Designing a nanobody against ribosome-binding factor A

A phenylalanine on a beta strand is the landmark of this site on bacterial ribosome-binding factor A, with a loop and a helix beside it. All structures and outcomes here are computed predictions, untested by experiment.

Target sequence: MLDYKRTDRIGALMQREISDILQRQIKDPRVGFCTVTHVEVSNDLRHAKVRVSIMGDENQRQNSMAGLKNAAGFIRREIGQRLSLRYTPEIRFIRDKSVDYILTVDKLLKEIETEYGKGARVKKLY

Starting nanobody: QVQLVESGGGLVQAGGSLRLSCAASGSISSTWAGGWYRQAPGKERELVAAINSNGRTAYADSVKGRFTISRDNAKNTVYLQMNSLKPEDTAVYYCNFQDGGNVFIINSPDAYWGKGTPVTVSS

Numbering runs sequentially along each chain, without an antibody scheme. At the start, the binder's CDR2 loop rests against that landmark, target Phe33, while CDR3 pairs with the strand and reaches the helix at target Leu22, Gln23 and Arg24. Each candidate is made from, and compared with, the reference: the best binder so far.

Problem: Explain briefly how Y59L with D99T affects binding.

Solution: The pair is predicted to erode it. Binder position 59 only grazes target Met55 either way, while the backbone hydrogen bond from position 99 moves from target Gln23 to Arg24. The binder shifts, and its Val103 leaves target Leu22. Neither change can be blamed alone.

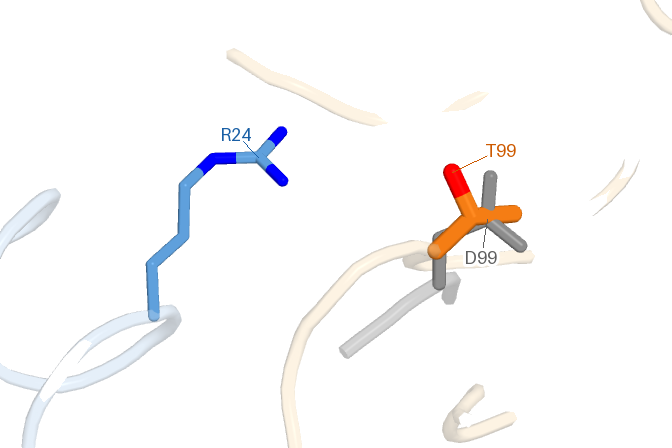
D99T beside target Arg24, with the old side chain gray, the new one orange and the target blue. Each close-up shows one of several predicted models, with close polar atoms joined by dashes; the text goes by what most predictions agree on, which may be fewer bonds.

Problem: Would you expect V103I with P109K to destabilise the complex?

Solution: Yes, it is predicted to be less stable. Binder Ile103 keeps valine's contacts with target Ile26 and Val31, but loses Leu22 and gains a backbone hydrogen bond to Gln23 as the pose moves. Binder position 109 stays marginal. The longer side chain at 103 may fit this hydrophobic patch less neatly.

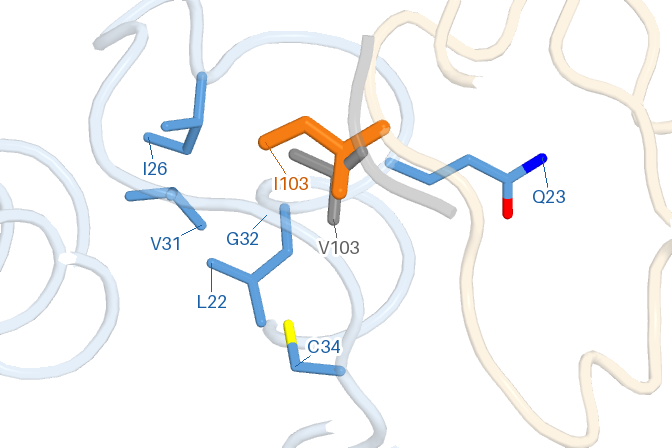
V103I among target Leu22, Gln23, Ile26 and Val31.

Problem: Gain, loss or no change from R56N with A58I?

Solution: A predicted loss. Both CDR2 positions keep their target partners, Pro29 and Phe33 for 56, Phe33 and Met55 for 58. However, the binder shifts, parting its Val103 from target Ile26 and its Ile105 from target Leu22. The cost may lie in that lost CDR3 packing.

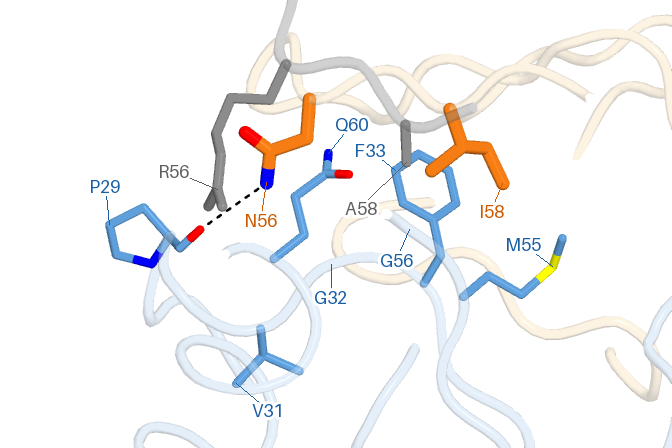
R56N and A58I with target Pro29, Phe33 and Met55.

Problem: How does V103Y alter binding?

Solution: It sharply erodes predicted binding. Binder Val103 nestles among target Leu22, Ile26 and Val31, whereas the tyrosine candidate cannot be placed reliably. A large ring with a polar tip probably overfills a spot suited to a compact aliphatic group.

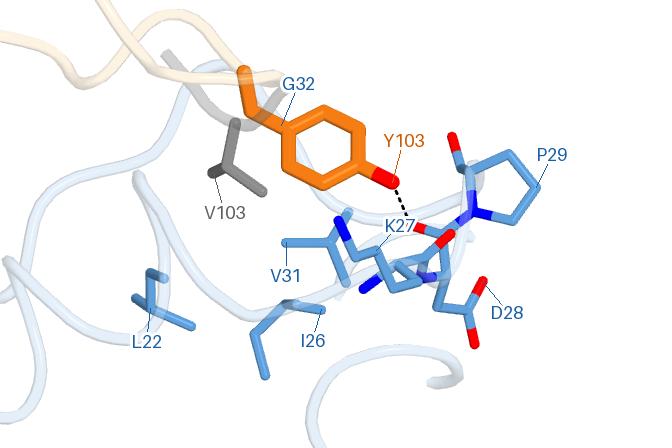
V103Y near target Leu22, Ile26 and Val31.

Problem: Should N52H with A58I destabilise the complex?

Solution: Yes, the modelled complex is greatly destabilised. Binder position 52 trades target Phe33 for Gly32, and binder Ile58 adds contact with target Gly56. In the shifted pose, binder Leu47 loses target Met55 and binder Thr57 loses its hydrogen bond to target Gln60. Both candidates carrying A58I fare worse, suggesting crowding, though neither isolates it.

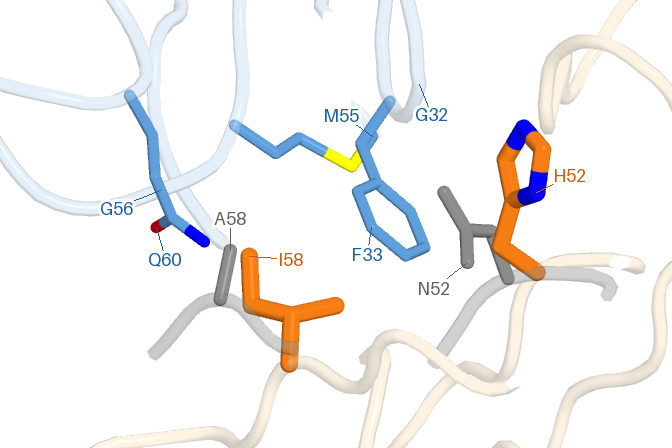
N52H and A58I beside target Gly32, Phe33, Met55 and Gly56.

Problem: Gain, loss or no change from N52R with R56E?

Solution: A large predicted gain, and this candidate becomes the reference. Binder Arg52 keeps the contact with target Phe33, adds Gly32, and hydrogen bonds to the backbone of Pro29 and Val31. Binder position 56 gives up target Pro29 and, as glutamate, bonds to target Gln60 while still touching Phe33. Arginine's reach and hydrogen-bond donors plausibly suit the loop's carbonyls, while glutamate can accept a bond from a glutamine amide. The pose adjusts, and the credit belongs to the pair.

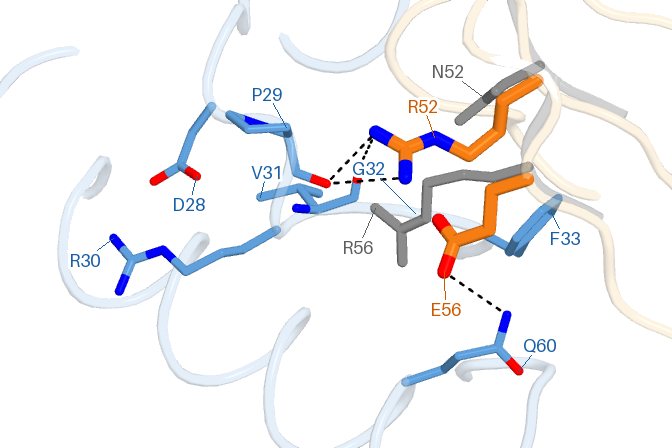
N52R and R56E with target Pro29, Val31, Phe33 and Gln60.

Problem: Say what A50V does to binding.

Solution: It greatly weakens predicted binding. Either residue touches target Phe33, but with valine, binder Asp99 loses its backbone hydrogen bond to target Gln23. There may be room for little more than a methyl group against the ring, although the contacts alone do not explain so large a penalty.

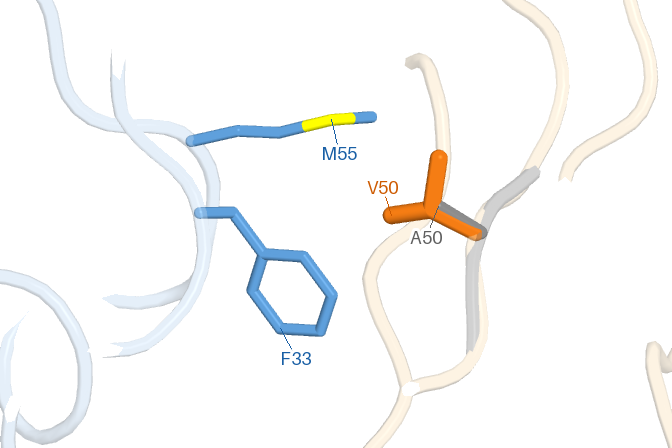
A50V by target Phe33 and Met55, with the old binder laid onto the new pose.

Problem: Would you expect I105P to destabilise the complex?

Solution: Yes, severe destabilisation is predicted. Binder Ile105 lies against target Leu22 and Gln23, and with proline no dependable pose emerges. Its neighbours, binder Phe104 and Ile106, pair with the target's backbone, so proline probably distorts that strand-like segment as well as removing hydrophobic bulk.

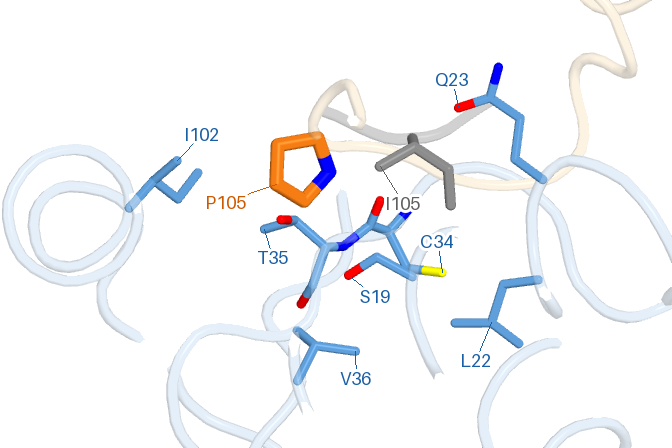
I105P laid onto the earlier pose, near target Leu22, Gln23 and Cys34.

Problem: Gain, loss or no change from R52S with G101P?

Solution: A large computed loss. Binder Ser52 still touches target Phe33 but lacks arginine's bonds to Pro29 and Val31, and binder Glu56 loses its bond to target Gln60. Binder Pro101 merely brushes target Gln23, where glycine has no steady contact. Serine is probably too short to reach the loop, though proline may also contribute.

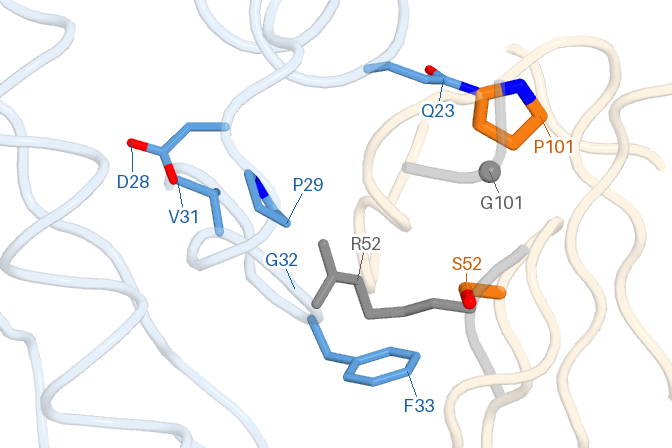
R52S and G101P with target Gln23, Pro29, Val31 and Phe33.

Problem: Explain briefly how S108N affects binding.

Solution: It leaves predicted binding about as is, and the reference stands. Both small polar side chains hydrogen bond to target Gln23, which probably makes them interchangeable. New framework contacts with target Ile102 and Leu103 bring no evident net benefit.

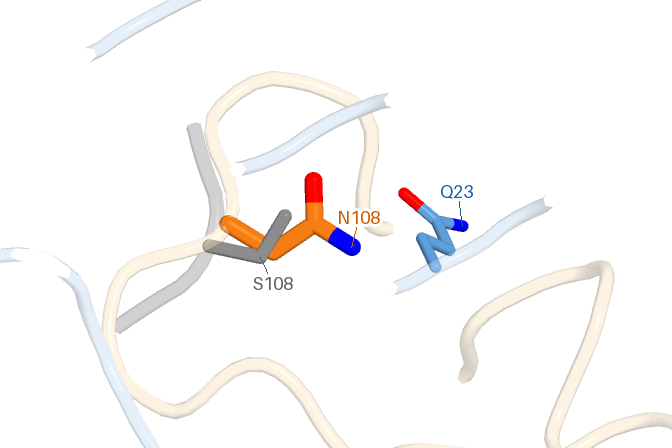
S108N beside target Gln23.

Problem: Should E56L with Q98G destabilise the complex?

Solution: Yes, the prediction is a far less stable complex. In the reference, binder Glu56 touches target Phe33 and bonds to Gln60, while binder Gln98 rests on target Gln23. Leucine cannot make that bond and glycine has no side chain, but the candidate's placement is too uncertain to show which matters.

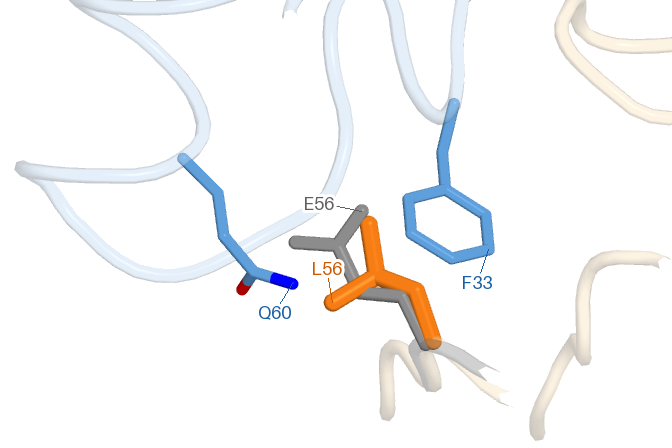
E56L laid onto the earlier pose, by target Phe33 and Gln60.

Problem: Gain, loss or no change from R52Y with I105N?

Solution: A heavy predicted loss, with no trustworthy bound arrangement. The binder gives up both the arginine that bonds to target Pro29 and Val31 and the isoleucine that covers target Leu22. A rigid ring at the loop or a polar amide against leucine could each be responsible.

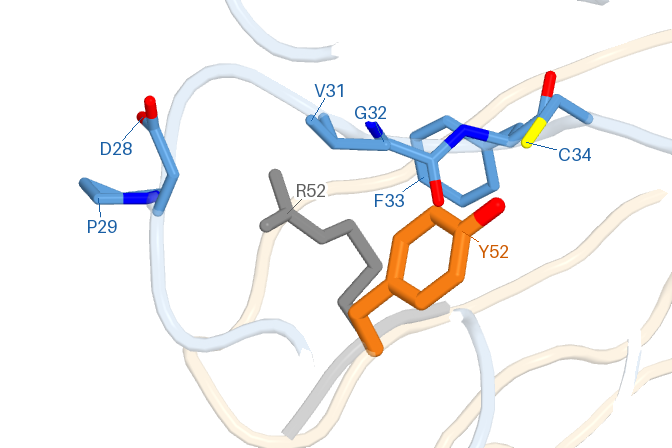
R52Y laid onto the earlier pose, near target Pro29, Val31 and Phe33.

Problem: How does D99G alter binding?

Solution: It boosts predicted binding, and joins N52R and R56E in the reference. Binder position 99 keeps its backbone hydrogen bond to target Gln23, so the contacts do not explain the gain. Glycine may let CDR3 adopt an easier conformation, or shedding the charge may help.

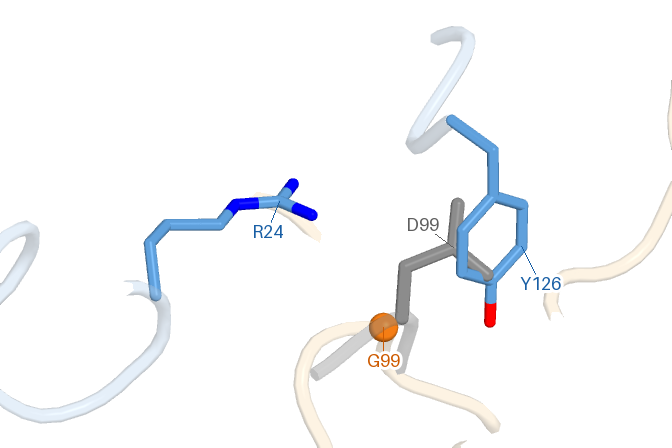
D99G with target Arg24 and Tyr126, the old binder laid onto the new pose.

Problem: Would you expect R52Q to destabilise the complex?

Solution: Yes, the modelled complex is much less stable. Binder Gln52 touches target Phe33 and bonds to its backbone, but the bonds to target Pro29 and Val31 vanish. The pose moves, and binder Glu56 parts from target Gln60. This single change isolates the value of Arg52, probably as an anchor on the loop.

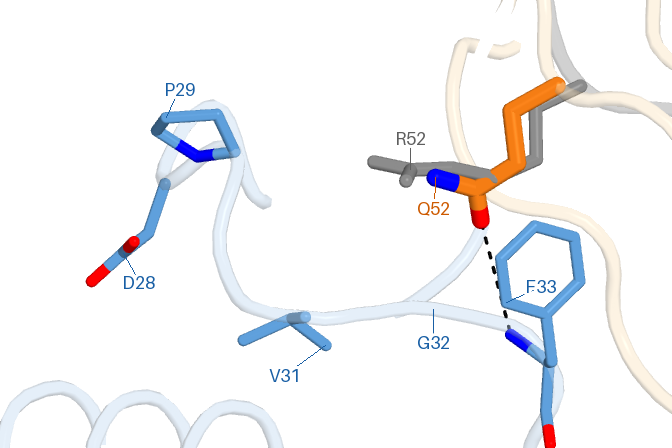
R52Q beside target Pro29, Val31 and Phe33.

Problem: Gain, loss or no change from Q98E?

Solution: A predicted loss. Either residue only skims target Gln23, yet hydrogen bonds disappear between binder Asn102 and target Ile26, and between binder Asp110 and target Gln23. The added negative charge may unsettle CDR3 indirectly.

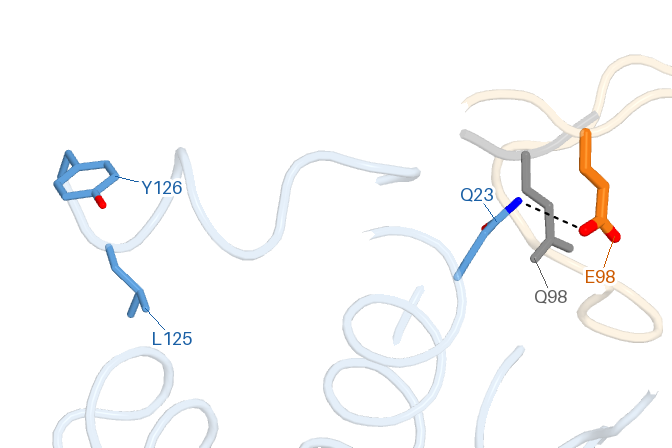
Q98E near target Gln23, Leu125 and Tyr126.

Problem: Say what S29V does to binding.

Solution: Predicted binding stays about the same, and the change is not kept. Neither serine nor valine at this CDR1 position makes lasting contact with the target, which probably explains the indifference.

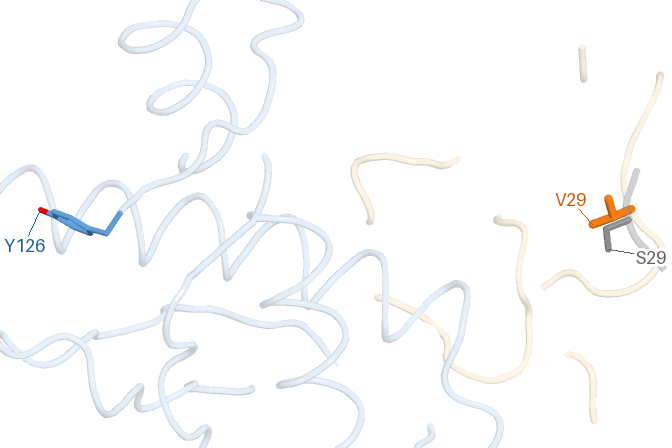
S29V with target Tyr126.

The best design overall carries N52R, R56E and D99G, and is predicted to bind far better than the start, with a confidently modelled interface.

Final nanobody: QVQLVESGGGLVQAGGSLRLSCAASGSISSTWAGGWYRQAPGKERELVAAIRSNGETAYADSVKGRFTISRDNAKNTVYLQMNSLKPEDTAVYYCNFQGGGNVFIINSPDAYWGKGTPVTVSS

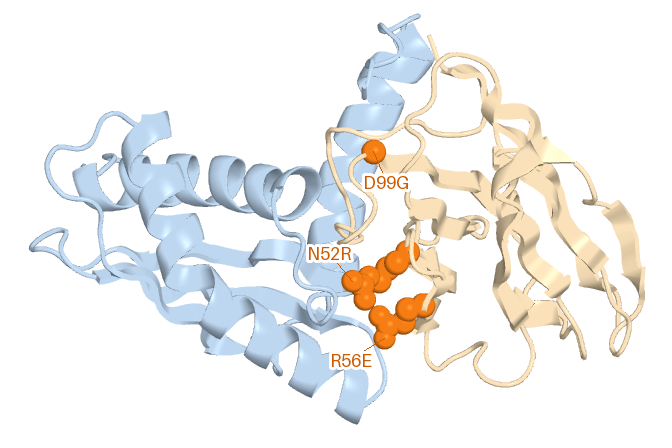
The final complex, with the target pale blue, the binder pale orange and the side chains that differ from the start as orange spheres.

The predictions favor a binder that surrounds target Phe33 with CDR2 while pairing CDR3 with the target strand. In CDR2, they favor arginine at 52 to reach the backbone of target Pro29 and Val31, accompanied by glutamate at 56 facing target Gln60. Alanine suits binder position 50 and, less certainly, 58.

In CDR3, they favor aliphatic Val103 and Ile105 against the patch around target Leu22, glycine at 99, neutral glutamine at 98, and serine or asparagine at 108 for target Gln23. Binder Phe104 and Ile106 supply the backbone pairing, and binder Asp110 forms a salt bridge with target Arg24, though no candidate varies them. The predictions argue against replacing binder Arg52, adding bulk at 50 or 103, putting proline at 105, or placing a negative charge at 98.